A leucine stands out at this site, an oily side chain on a helical face otherwise studded with glutamates. It belongs to the target, a HicB-like antitoxin domain-containing protein from the Parcubacteria group, and the binder is a nanobody. Every structure and binding outcome here is computed, and none is measured in an experiment.

Target sequence: MHKNVNFSLPVMITKQNKRFVAYTPALDIATSGKTEKEVKKRFSEIVKLFLEEIIEAGTVSDVLTELGWKKEKESWTPPRVVSSLALSLQVRAFA

Starting nanobody: QVQLQESGGGLVQAGGSLRLSCAASGSSISDLYVDWDRQAPGKQRELVATISRSGRIKYADSVKGRFTISRDNAKNTVYLQMNSLKPEDTAVYYCNAKSFRRGEIAEDYWGQGTQVTVSS

A model of the two together, with the target as the first chain:
Amino acid sequence: MHKNVNFSLPVMITKQNKRFVAYTPALDIATSGKTEKEVKKRFSEIVKLFLEEIIEAGTVSDVLTELGWKKEKESWTPPRVVSSLALSLQVRAFA
Amino acid sequence: QVQLQESGGGLVQAGGSLRLSCAASGSSISDLYVDWDRQAPGKQRELVATISRSGRIKYADSVKGRFTISRDNAKNTVYLQMNSLKPEDTAVYYCNAKSFRRGEIAEDYWGQGTQVTVSS
């Protein structure tokens, strides 16, 4: 008998050099894929492996606290994304 | 870049044994999450066994007690010892390795596969 824990993470998907890159700031994890569907699948796999590894190592509290998660009783809450914006900047260009 | 080379497949009678090897180059095998997968004709690829970077091992229910995954860091190789083989174990066996760390894009590497055929 085993339990599954369901949760959701904020994930950003960008297109880089003809590939899709998925990234979550909640865990500082990224992966890539040729399509949006592929990158979502690979991302889920990598997140599961990461979480399993820190559980097996007994480092969940240390790792998630460093990443800004909050522990409340017996559960963990990821950092909340409050806004997303495109910041306009001007910098000196070098040729 | 990580490269994986499987070996050790072949034809064996039911009840027999084979030992598969997955030799890695381009990275230490202890830094990789390593799976053995298999794909029989007309079927989807299925996970057979895993060994984590810390050495934690998992098996598919269909192979528990018959197959053993192990790692030899000095030889940079992961093994799959297959005992009590059944015709249902007939498949192409693939070694898969994943490297992932914070701040890097995770990568997924596959070997070419090695055929295992179990005759009755």

Numbering runs sequentially along each chain, without an antibody scheme. At the start, the binder's Tyr33 (CDR1), Lys98 and Phe100 (CDR3) gather around that leucine, Leu49. CDR2 forms salt bridges to the target's Glu52, Glu53 and Glu56, while CDR3 also runs along a target strand at Ala30 and Thr31. Each mutant is compared with the parent sequence, the best design up to that point. Swaps always name binder residues.

## Mutant 1: Tyr33Arg and Lys98Arg

Given Tyr33Arg and Lys98Arg, predicted binding drops. Both original side chains rest against the target's Leu49, and the mutant cannot be placed reliably. Arginine's charged tip may be a poor cover for leucine, but the paired swaps cannot be judged separately.

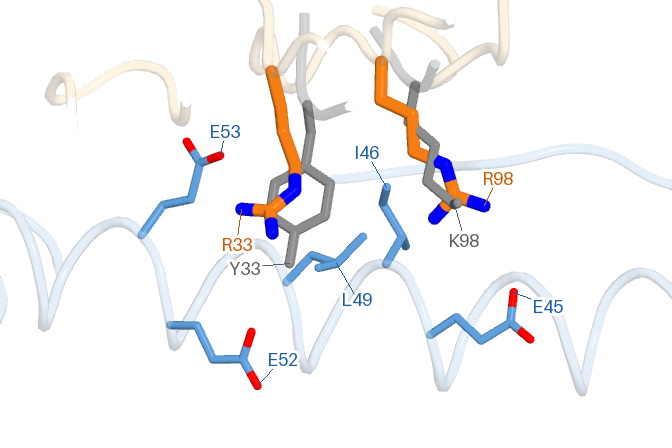
Tyr33Arg and Lys98Arg near the target's Ile46, Leu49 and Glu53, with old side chains gray, new ones orange and target residues blue. Dashes in these pictures mark polar contacts in a single prediction; some don't hold up in repeat predictions, and the text doesn't count them.

## Mutant 2: Arg56Asn and Gly103Arg

Following Arg56Asn and Gly103Arg, the binder is predicted to bind more weakly. In the parent, Arg56 forms a salt bridge with the target's Glu56, and Gly103 grazes its Asp28. The mutant's position is uncertain. Neutral asparagine cannot keep that bridge, though added bulk at 103 could also matter.

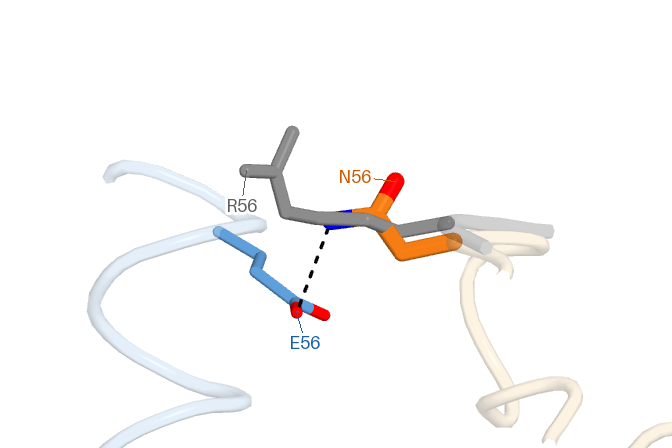
Arg56Asn beside the target's Glu56.

## Mutant 3: Asp108Tyr

Asp108Tyr is modelled as an affinity-enhancing change. The CDR3 aspartate has no lasting contact, whereas tyrosine lies against the target's Arg42 and Ile46 and hydrogen bonds to Glu45 and the Arg42 backbone. A ring with a polar tip seems to suit this partly oily, partly charged patch. This mutant becomes the parent sequence.

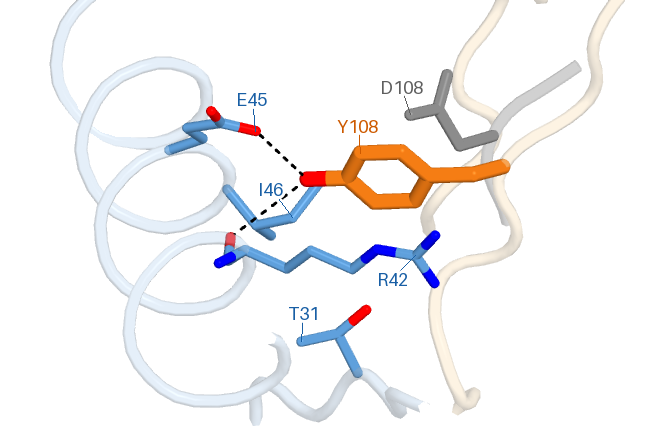
Asp108Tyr with the target's Arg42, Glu45 and Ile46.

## Mutant 4: Tyr33Asp and Tyr108Asp

With Tyr33Asp and Tyr108Asp, predicted affinity decreases sharply. In this parent, Tyr33 covers the target's Leu49 and hydrogen bonds to Glu53, while Tyr108 holds the patch around Arg42. No dependable complex emerges, plausibly because the swaps remove both rings and bring negative charge to an acidic surface.

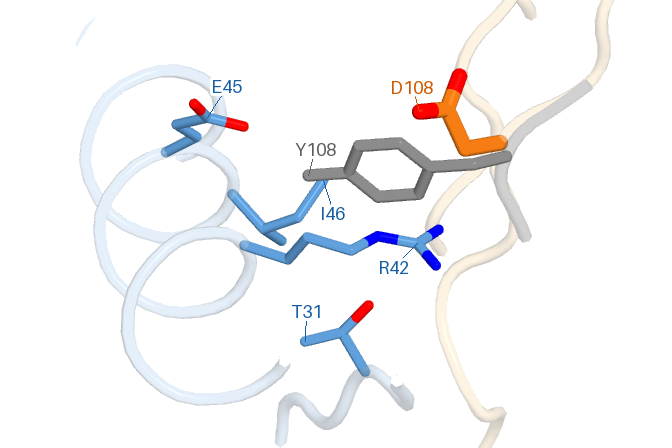
Tyr108Asp near the target's Arg42, Glu45 and Ile46.

## Mutant 5: Lys98Arg and Arg102Lys

The Lys98Arg and Arg102Lys mutant is predicted to be a much weaker binder than the parent sequence. Lys98 lies against the target's Ile46 and Leu49, and Arg102 against its Phe50. The mutant finds no trustworthy placement. Both swaps preserve charge, which suggests that shape matters at one or both positions.

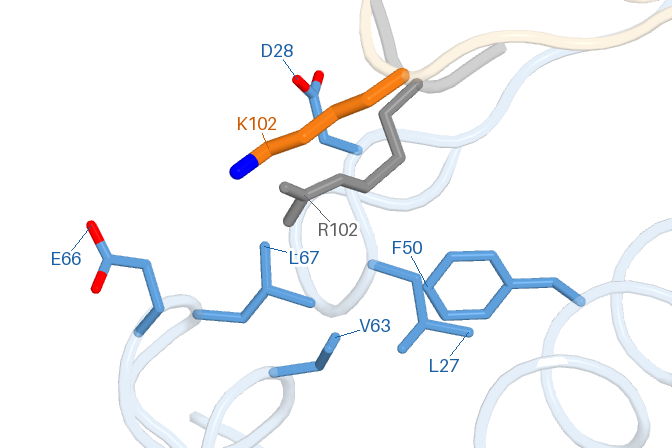
Arg102Lys near the target's Phe50, Glu66 and Leu67.

## Mutant 6: Lys98Met and Tyr108Asp

Given Lys98Met and Tyr108Asp, computed binding falls steeply, and the arrangement of the complex is unresolved. Methionine could in principle cover the target's Ile46 and Leu49 as lysine does, but it lacks the charge. Its effect is hidden, because the helpful Tyr108 goes at the same time.

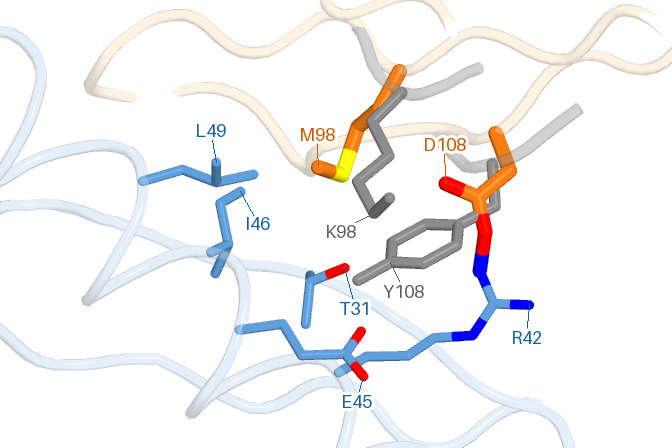
Lys98Met and Tyr108Asp near the target's Arg42, Ile46 and Leu49.

## Mutant 7: Lys98Arg

Following Lys98Arg alone, the binder is expected to bind more weakly. Arginine touches the target's Ile46 and Leu49 just as lysine does, so the contacts do not explain the loss. The swap may nonetheless account for part of the decline in mutants 1 and 5.

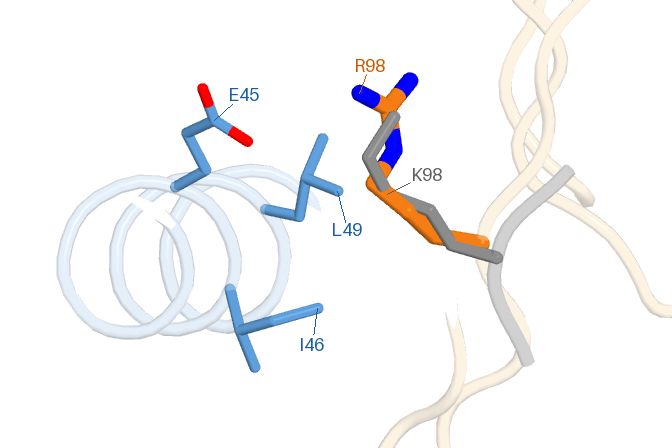
Lys98Arg with the target's Glu45, Ile46 and Leu49.

## Mutant 8: Ile57Thr

Ile57Thr is a roughly affinity-neutral change in the model. Neither side chain at this CDR2 position keeps contact with the target. The neighbouring Arg56 loses its salt bridge to the target's Glu56 with little apparent cost, so that bridge may be dispensable. The parent stays unchanged.

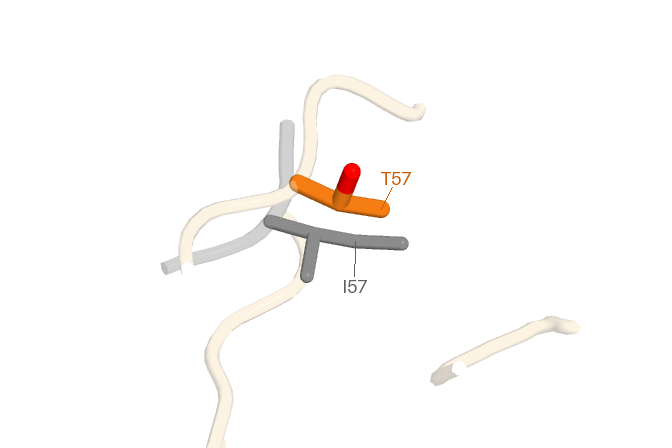
Ile57Thr, with no target residue close enough to draw.

## Mutant 9: Tyr33Ser and Ala106Gly

With Tyr33Ser and Ala106Gly, affinity is predicted to decrease. Serine hardly reaches the target's Leu49 and loses the hydrogen bond to Glu53. Glycine keeps the backbone bonds to Ala30 and Thr31 but lacks the methyl group that nestles against Thr31 and Ile46. A new hydrogen bond from the binder's Glu107 to the target's Ser32 apparently cannot make up for these losses.

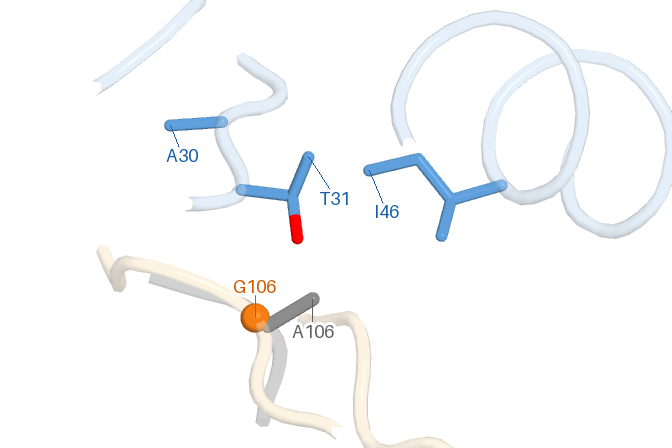
Ala106Gly with the target's Ala30, Thr31 and Ile46.

## Mutant 10: Ser54Leu and Arg101Gly

The Ser54Leu and Arg101Gly mutant is modelled as a stronger binder than the parent sequence. Leucine trades serine's hydrogen bond to the target's Glu56 for a broader fit against Glu53, Glu56 and Ala57; even glutamates offer carbon stems to lean on. The binder's Ser52 and Arg56 gain hydrogen bonds to Glu56, the latter involving backbone, although Ile105 slips off the target's Val21.

Arg101 has no regular partner, and glycine only brushes the target's Asp28 and Ile29. The leucine offers the more visible explanation, but neither swap is isolated. Both are carried forward.

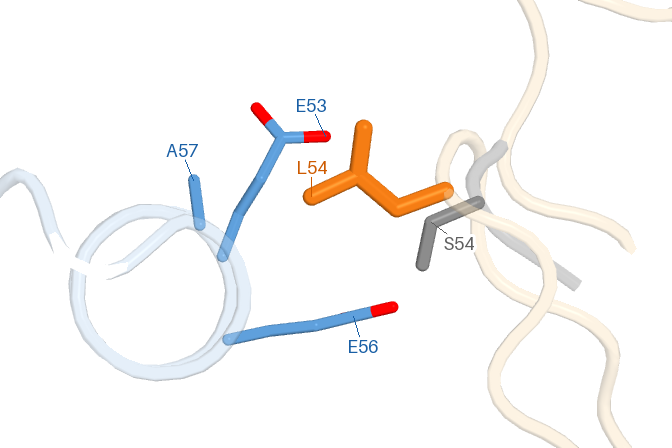
Ser54Leu with the target's Glu53, Glu56 and Ala57.

## Mutant 11: Ser52Tyr

Given Ser52Tyr, predicted binding drops sharply. Serine's hydrogen bond to the target's Glu56 gives way to a ring that touches Leu49 and Glu52 and hydrogen bonds to Glu52. These new contacts do not explain the loss, though a rigid ring may fit awkwardly here.

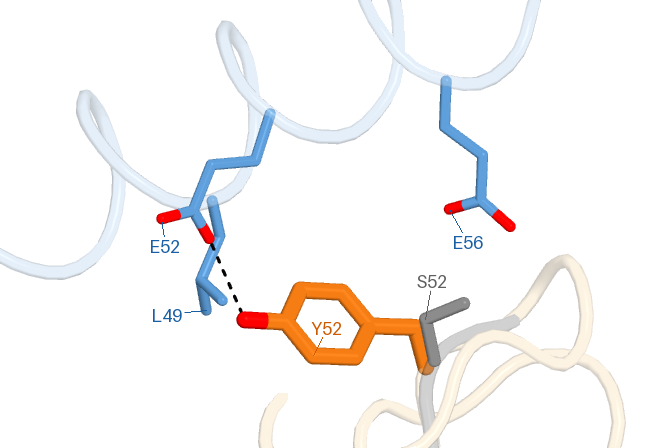
Ser52Tyr with the target's Leu49, Glu52 and Glu56.

## Mutant 12: Leu54Glu and Arg102Gly

Following Leu54Glu and Arg102Gly, modelled binding is far weaker, with no reliable docking. The first swap puts an acid where leucine meets the target's Glu53 and Glu56. The second removes a salt bridge to Glu66 and contact with Leu67. Both make the binder more negative, and either could be costly.

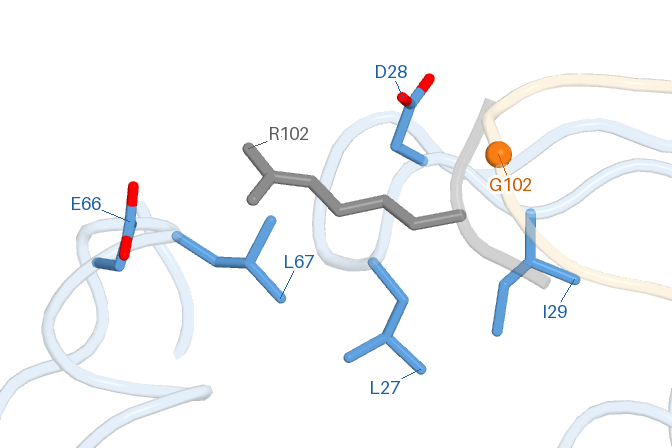
Arg102Gly near the target's Asp28, Glu66 and Leu67.

## Mutant 13: Lys58Pro

Lys58Pro is an affinity-reducing change in the prediction. In this parent, lysine only skims the target's Glu52, and proline makes no sustained contact. So little is lost directly that the cause may be the missing positive charge, or proline's constraint on the CDR2 backbone.

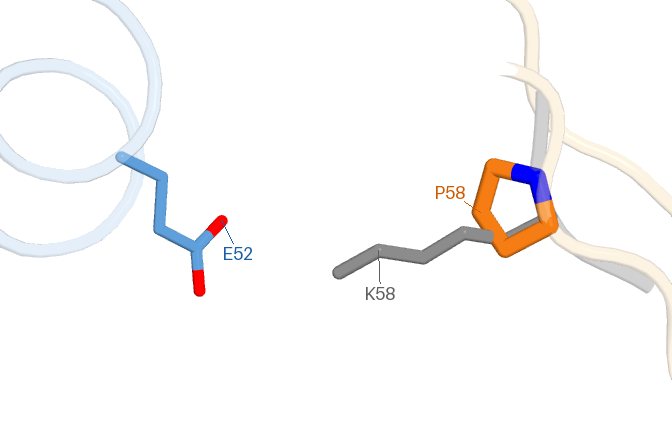
Lys58Pro near the target's Glu52.

## Mutant 14: Ser52Lys and Ile105Met

With Ser52Lys and Ile105Met, affinity is expected to increase. Where serine hydrogen bonds to the target's Glu56, lysine forms salt bridges with both Glu52 and Glu56. Unlike the tyrosine tried here, it is flexible and positively charged. Methionine extends isoleucine's contact with the target's Thr31 to Val21 and Ala30.

The binder's Gly103 also gains a backbone hydrogen bond with the target's Asp28, while Arg56 loses its own with Glu56. Either swap could drive the gain, and both enter the parent sequence.

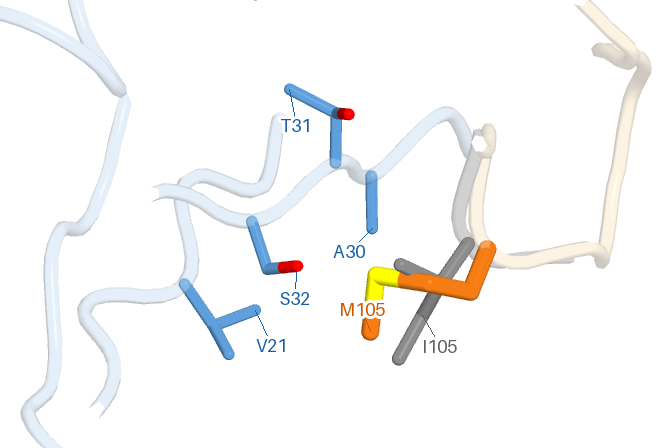
Ile105Met with the target's Val21, Ala30 and Thr31.

## Mutant 15: Tyr33Asp

The Tyr33Asp mutant is predicted to be a far weaker binder than the parent sequence. The ring covering the target's Leu49 is replaced by a negative charge close to Glu53, and the binder's Lys52 loses its bridge to Glu56. Lost packing would fit all the replacements tried at 33, with repulsion probably adding to the cost here.

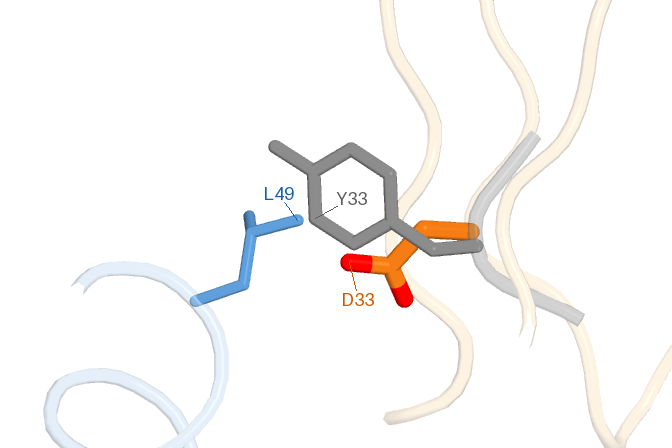
Tyr33Asp beside the target's Leu49.

## Mutant 16: Arg102Gln and Ala106Lys

Given Arg102Gln and Ala106Lys, computed binding falls a long way, and the binder cannot be positioned with confidence. Arg102 rests on the target's Phe50 and Leu67 and forms a salt bridge with Glu66, which glutamine cannot do. Lysine may also overfill alanine's niche against Thr31 and Ile46. Their shares of the loss are unknown.

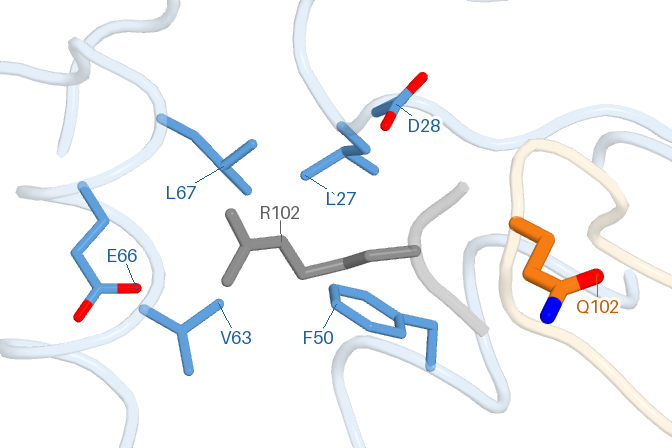
Arg102Gln, laid onto the earlier design's pose, near the target's Phe50, Glu66 and Leu67.

## Mutant 17: Tyr108Asp

Following Tyr108Asp, the binder is predicted to bind more weakly. Aspartate makes only glancing contact with the target's Arg42, giving up tyrosine's hydrogen bonds and its fit against Ile46. The binder's Leu54 also leaves the target's Glu56. This reversal supports mutant 3: the tyrosine still helps in the later design.

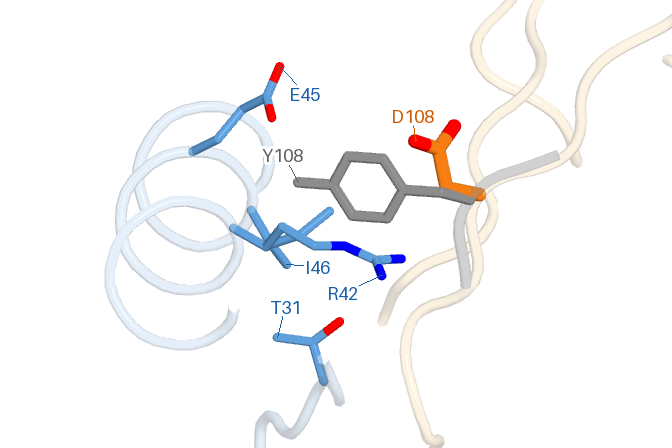
Tyr108Asp with the target's Arg42, Glu45 and Ile46.

## What the target wants

The best design is mutant 14, carrying Ser52Lys, Ser54Leu, Arg101Gly, Ile105Met and Asp108Tyr. It is predicted to bind far better than the start, though its modelled interface is only moderately confident.

Final nanobody: QVQLQESGGGLVQAGGSLRLSCAASGSSISDLYVDWDRQAPGKQRELVATIKRLGRIKYADSVKGRFTISRDNAKNTVYLQMNSLKPEDTAVYYCNAKSFGRGEMAEYYWGQGTQVTVSS

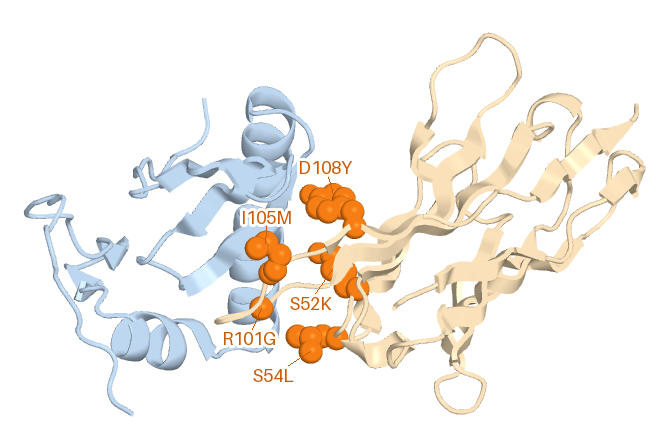
The final complex, with the target pale blue, the binder pale orange and the side chains that differ from the start as orange spheres.

The predictions favor covering the target's oily Ile46, Leu49 and Phe50 while meeting the surrounding acids with positive charge. Single swaps support tyrosine at binder positions 33 and 108, and lysine over arginine at 98. Phe100 also covers this core but is never varied.

Around the core, they favor Lys52 between the target's Glu52 and Glu56, Leu54 against the same helix, and Arg102 reaching Glu66. Along the target strand, they favor a flexible, oily Met105 and a small Ala106, with backbone hydrogen bonds from Gly103 and Ala106. These preferences come from paired swaps and are less certain.

The predictions argue against aspartate at 33 or 108, tyrosine at 52 and proline at 58. They also warn against assuming that a swap is safe because it preserves charge or adds contacts.